A minibinder against a Card1 CARF domain-containing protein

We start with a helical minibinder of 63 residues, which lays its second and third helices against a Card1 CARF domain-containing protein from the Bacteroidota/Chlorobiota group.

Here is the starting design: NMSEEIKEKFKKLREVAKKIPNEIQRKFLLNLIDDLEDEDLDDEDIMFAIKSLYAFAASLVKQ

And here is the target: MNEIRYTENWIQLSRSGEFEEAQELYFSKLLPEIIESFQNRFQDSFNNEDMLISILGFSPEPIILTAKAMKPSKHVIVTTGENKAVEEVLQKYLEDGYSIIRLNDESFLEMYKALKEQLILNNHSKIVVDITGGKKSMVASASIFAKDYACKIVYVDFTEYLQELRKPKPGTEVLNIVYNPNTDQPEIKLSE

Computed backbone of the complex, before any changes:
Amino acid sequence: MNEIRYTENWIQLSRSGEFEEAQELYFSKLLPEIIESFQNRFQDSFNNEDMLISILGFSPEPIILTAKAMKPSKHVIVTTGENKAVEEVLQKYLEDGYSIIRLNDESFLEMYKALKEQLILNNHSKIVVDITGGKKSMVASASIFAKDYACKIVYVDFTEYLQELRKPKPGTEVLNIVYNPNTDQPEIKLSE
Amino acid sequence: NMSEEIKEKFKKLREVAKKIPNEIQRKFLLNLIDDLEDEDLDDEDIMFAIKSLYAFAASLVKQ
């Protein structure tokens, strides 16, 4: 893993309870390097896929990382509410390269229905579903949807965790592919 | 709160998922099953999810 500059400064600010200053340092100094490192490591994880569907929870970083690695031609982000601060970070890094779908609640069925509507609207797209964010019911719904409609499923994980801070160590983020329809589906398709 | 029928269906679903040969996929599905069982979903949504996850797990066991 590439070392991210200012990691020790961020750790010390976090340990001393200087959370606002740590957050400012993270977004201004660490995150740009984390994005570059992640993109360089995982850009080859995507071949013919052109559409990304992400779930927004409280953290914009996994969405930014997957989008920067994949560089989708269409990006839809599903959320249940508004968080202007988080959405400002998304806009800063992704600009106008995405659209947002807002669900009324975190219901399993509303999530599944919304994803199916996106599939219908984009019936020639090869879709990647990023299940890193969101509540358990939305993640379950999106995972089942992705299997049902042969979408690749990814999530952002980490290789090191700072137990004291309850946060991943910057620069240790990884992309896991947990379902690849090109390799995890039967070769014989009797009803297609 | 959860009916005995649904609890038994989750048990059978886990038995299938444990047979998935790929460790990453097996852990992913087992965690997803645990998360789903912990959610406060109505019975219709739970039954749909169980049926879909059973098909998902079965396809990964076979492949």

Every structure and every effect on binding that we discuss is predicted by a model, and none is measured.

On the binder's second helix, Gln25 hydrogen-bonds to the target's Asp184, Phe28 rests on Ile131 and Val178, Leu32 covers Val139 and Ala140, and Asp35 forms a salt bridge with Lys136. On its third helix, Phe48 and Ala49 meet the target's Phe108, Ser52 and Leu53 lie against Ile144, and Phe56 and Leu60 reach Tyr179. Each variant makes one edit to the best design so far, which we call the template.

We begin with Asn22→Lys, in the loop before the binder's second helix, and the variant ranks higher. The asparagine has no lasting partner on the target, whereas the longer, positively charged lysine forms a salt bridge with the target's Asp184. That charge pair probably accounts for the gain, and Lys22 enters the template.

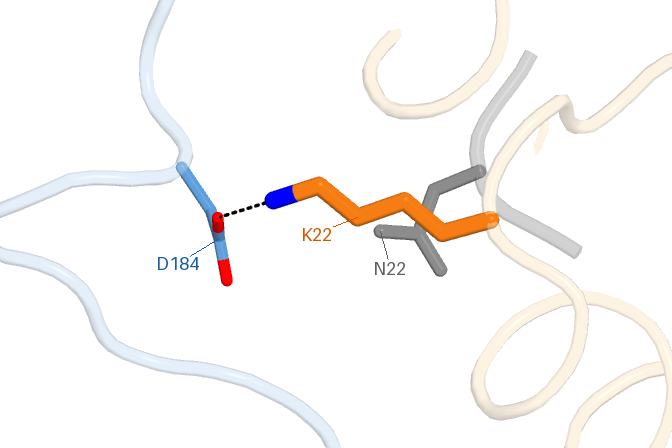
Asn22→Lys beside the target's Asp184, with the old side chain in gray, the new one in orange and the target residue in blue. Here and below, any dashes link polar atoms that lie close in one sampled model; the text counts only contacts that most of the models share.

With Ser52→Gly, in the third helix, the design ranks far higher. Serine presses against the target's Ile144, while glycine only grazes Ile144 and Lys147. Elsewhere, the binder's Leu32, Leu41 and Asp45 gain contacts with the target's Lys136, Ser137 and Ser107, respectively, though its Glu39 leaves Ser137. Glycine usually costs a helix some stability, but here removing the side chain may let the two surfaces settle closer together. We keep Gly52.

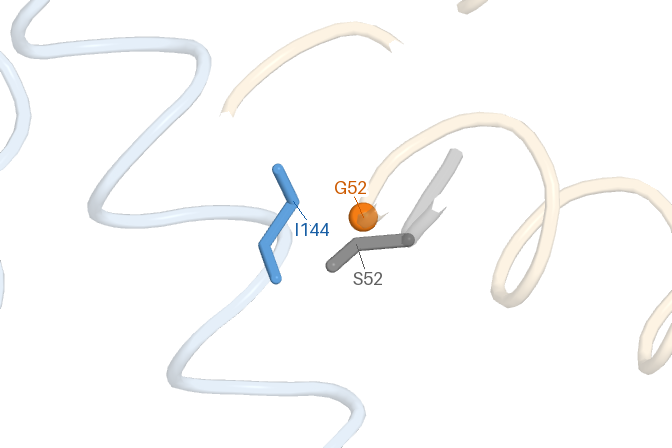
Ser52→Gly, shown with the target's Ile144.

At the same position, Gly52→Phe ranks far lower. Glycine's light touch on the target gives way to a complex that the model cannot place reliably, so we have no new contacts to read. Since glycine also outranks serine, the likely explanation is that there is very little room here. The template keeps its glycine.

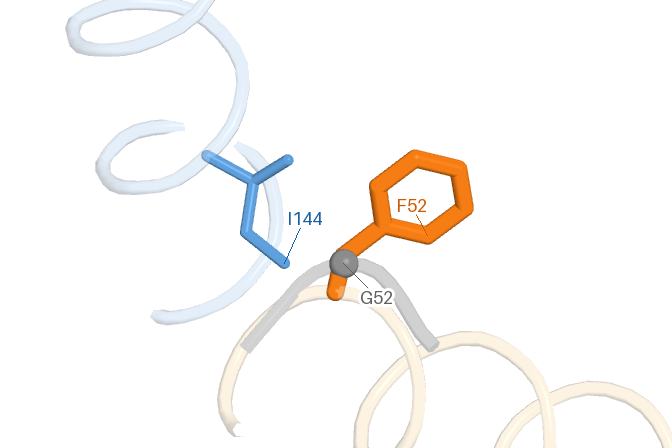
Gly52→Phe next to Ile144 of the target.

One turn along the helix, Phe56→Trp ranks far lower than the template. Both rings lie against the same target residues, Ser143, Lys147, Ile153 and Tyr179, and the one loss is the contact between the binder's Phe28 and the target's Ser143. The larger ring may disturb the neighboring fit, but the contacts alone do not explain so large a drop. Phe56 stays.

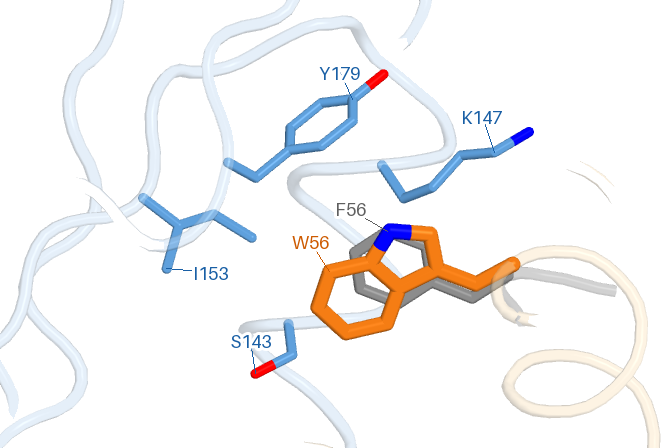
Phe56→Trp among the target's Ser143, Lys147, Ile153 and Tyr179.

Moving to the second helix, we have Leu32→Glu, which ranks far lower. Leucine sits on the target's Lys136, Val139 and Ala140, and with glutamate no dependable arrangement of the two proteins emerges. A nearby lysine might seem to invite an acid, but valine and alanine are nonpolar, and burying a charge against them is probably too costly. We retain the leucine.

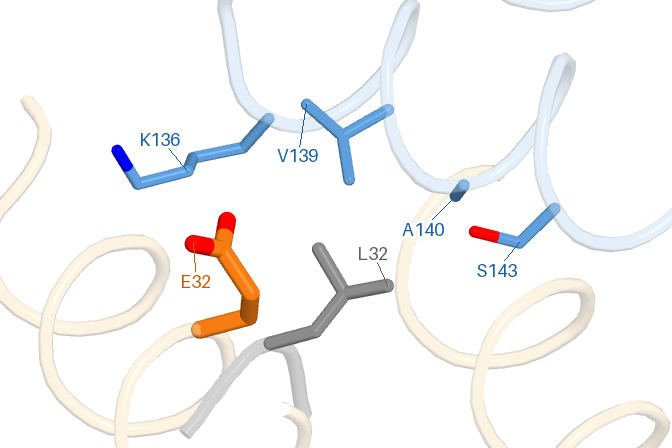
Leu32→Glu with the target's Lys136, Val139, Ala140 and Ser143.

Asp35→Glu, on the same helix, leaves the ranking about where it is. Either acid lies against the target's Lys136 and forms a salt bridge with it. Lysine's flexible side chain can presumably accommodate a partner that is one carbon longer. The template continues with Asp35.

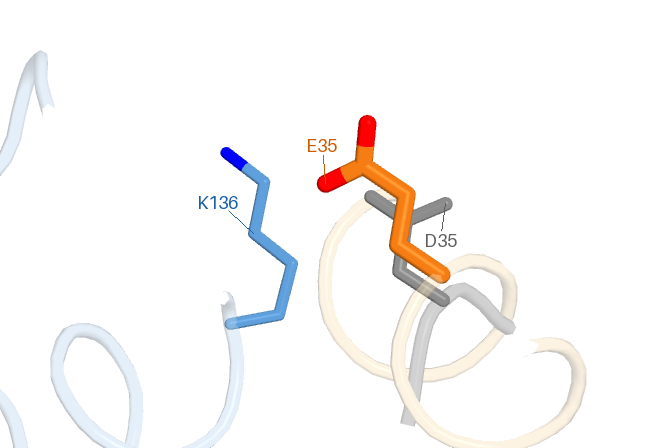
Asp35→Glu alongside the target's Lys136.

Back on the third helix, the Ala49→Ile variant ranks higher. Alanine reaches only the target's Phe108, while isoleucine extends to Ser137 and Ala140 as well. The binder's Ile24 also picks up the target's Val178, and its Leu41 loses Ser137. The larger nonpolar side chain seems to fill space that alanine leaves empty. Ile49 joins Lys22 and Gly52 in the template.

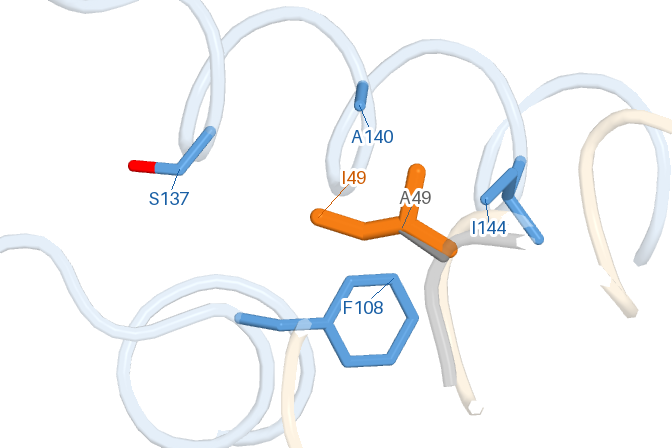
Ala49→Ile with Phe108, Ser137, Ala140 and Ile144 of the target.

Glu37→Lys reverses a charge on the second helix and ranks about level with the template. Neither side chain makes sustained contact with the target, which is probably why the sign of the charge matters so little. The edit is not carried forward.

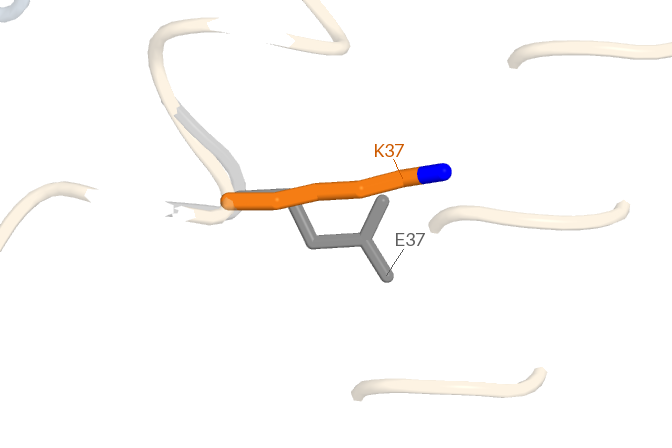
Glu37→Lys, with no target residue near enough to be drawn.

The opposite reversal on the first helix, Lys18→Glu, also ranks about the same. This position has no regular partner on the target as either lysine or glutamate, so there appears to be little at the interface to gain or lose. Lys18 remains.

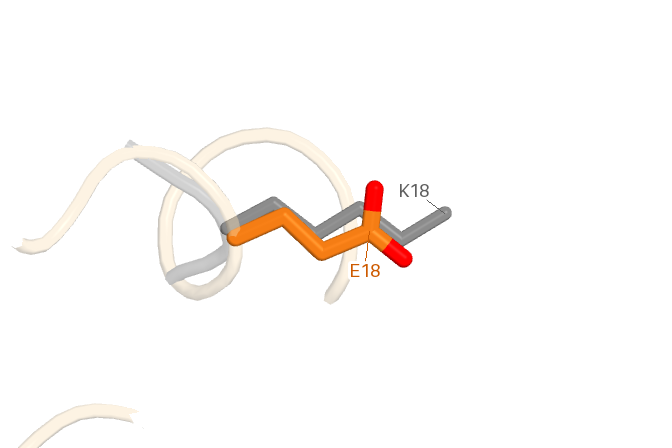
Lys18→Glu, with the target too distant for any of its residues to appear.

When we come to Leu36→Lys, in the second helix, the design ranks far lower. The leucine lies over the target's Lys136 and Ala140, while the lysine variant has no trustworthy predicted placement. A plausible reading is that the edit gives up a nonpolar contact and brings a positive charge next to the target's own lysine. Leu36 is retained.

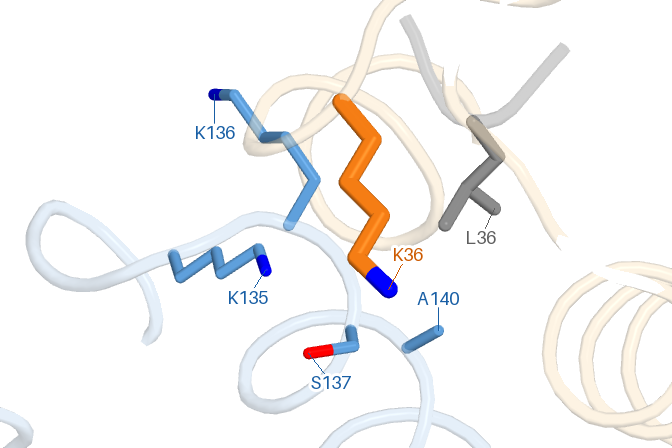
Leu36→Lys, with the variant laid onto the template's pose, near the target's Lys135, Lys136, Ser137 and Ala140.

Ala55→Gln, in the third helix, makes no real difference to the ranking. Alanine just brushes the target's Lys147, and glutamine, despite its length and its polar amide, does no more. This looks like a position on the rim of the interface, with room to spare. We stay with alanine.

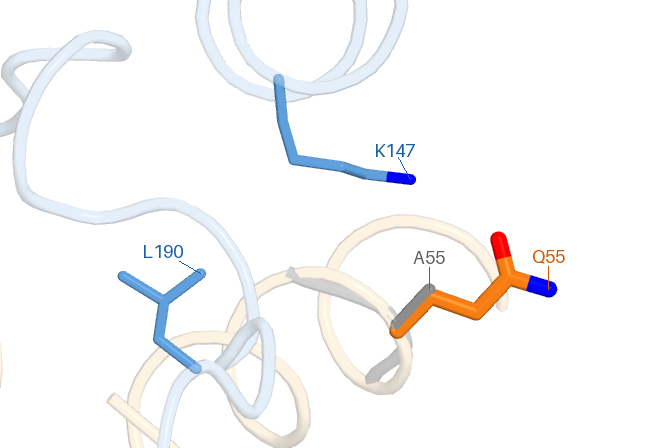
Ala55→Gln near the target's Lys147 and Leu190.

Near the start of that helix, Asp45→Leu ranks lower. Aspartate touches the target's Ser107 and Phe108 and hydrogen-bonds to the backbone of Phe108. Leucine still meets Phe108, but its side chain cannot make that bond. Farther away, the binder's Lys22 loses its salt bridge, and its Ile24 and Phe28 lose the target's Val178 and Ser143, respectively. New contacts from the binder's Ser59 to Pro186 and from its Leu60 to Asp184 apparently do not compensate. Changes this widespread suggest that the aspartate helps set the position of the whole binder, and it stays.

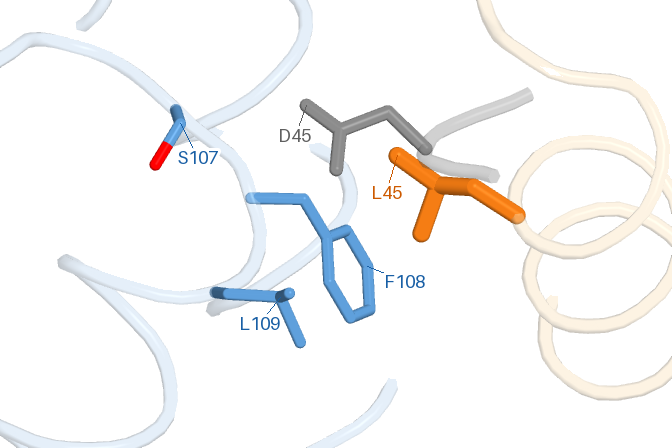
Asp45→Leu beside the target's Ser107, Phe108 and Leu109.

The Ala55→Asp variant ranks roughly even with the template. An acid could in principle pair with the target's Lys147, but aspartate only skims it, as alanine does, and no salt bridge appears. The binder's Ile24 loses the target's Val178 without evident cost. The template is unchanged.

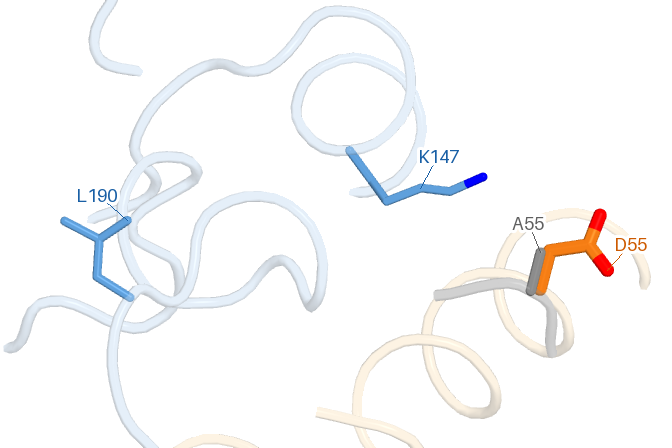
Ala55→Asp, shown with Lys147 and Leu190 of the target.

Asp45→Thr gives a design that ranks far lower. Where aspartate holds the target's Ser107 and Phe108, backbone hydrogen bond included, threonine keeps no stable contact. The binder's Ile24, Phe28 and Phe48 also part from the target's Val178, Ser143 and Leu109, respectively, while its Leu60 gains Asp184. Both replacements at position 45 lose the hydrogen bond, and leucine may suffer less because it still reaches Phe108. We keep Asp45.

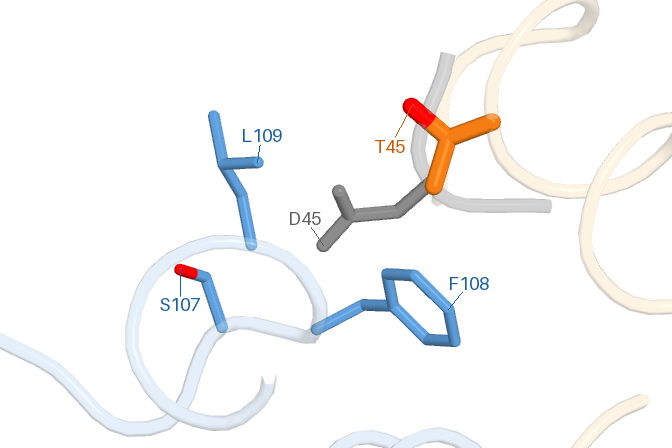
Asp45→Thr with the target's Ser107, Phe108 and Leu109.

On the second helix, Leu36→Tyr ranks far lower. Tyrosine keeps leucine's contact with the target's Ala140 but trades Lys136 for Ser137, to which it hydrogen-bonds. The binder's Glu39 gains a salt bridge with Lys136, and its Ser59 and Leu60 reach the target's Lys147 and Asp184. Against that, the binder's Lys22 loses its salt bridge, its Ile24 loses Val178 and its Phe28 loses Ser143. The bulky ring seems to shift the binder, so added polar contacts need not mean a better fit. Leucine stays.

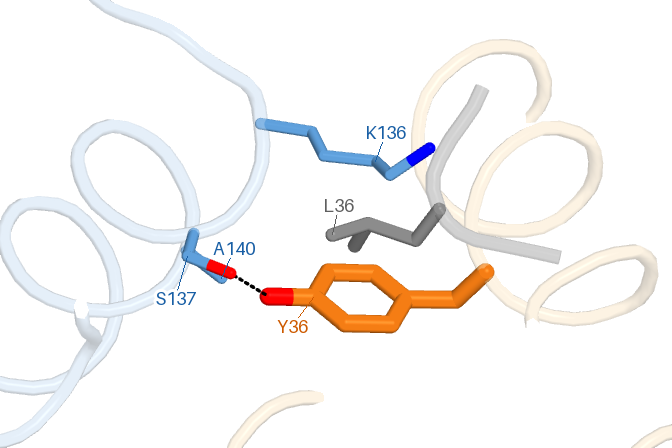
Leu36→Tyr next to the target's Lys136, Ser137 and Ala140.

That leaves the design carrying Asn22→Lys, Ser52→Gly and Ala49→Ile as the best overall. It ranks far higher than the starting design, and its interface is predicted with confidence.

Here is its sequence: NMSEEIKEKFKKLREVAKKIPKEIQRKFLLNLIDDLEDEDLDDEDIMFIIKGLYAFAASLVKQ

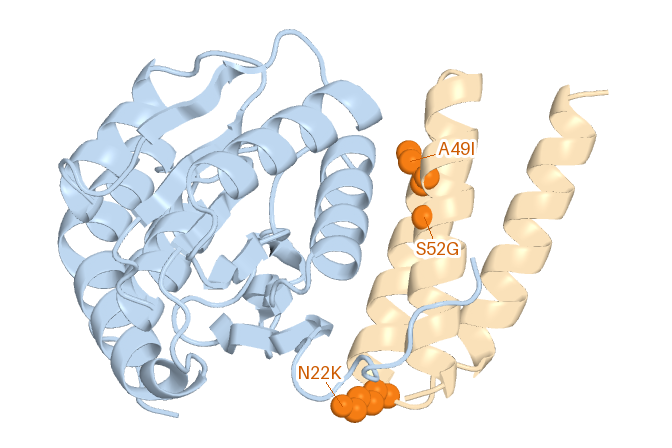
The whole final complex, with the target in pale blue, the binder in pale orange and the side chains that differ from the start as orange spheres.

So what does this target want from a binder? The predictions favor a nonpolar core with closely matched sizes: leucines at binder positions 32 and 36 over the target helix bearing Lys136 and Ala140, isoleucine at 49 beside Phe108, glycine at 52 opposite Ile144, and phenylalanine at 56 against Ile153 and Tyr179. The binder's Phe28, Phe48, Leu53 and Leu60 extend that modelled surface, although no edit tests them.

Around the core, the predictions favor lysine at 22 for the target's Asp184, either acid at 35 for its Lys136, and aspartate at 45 for the backbone of its Phe108. Binder positions 18, 37 and 55 tolerate the edits tried. For predicted binding, the things to avoid are glutamate at 32, lysine or tyrosine at 36, added bulk at 52 or 56, and the loss of the hydrogen bond at 45.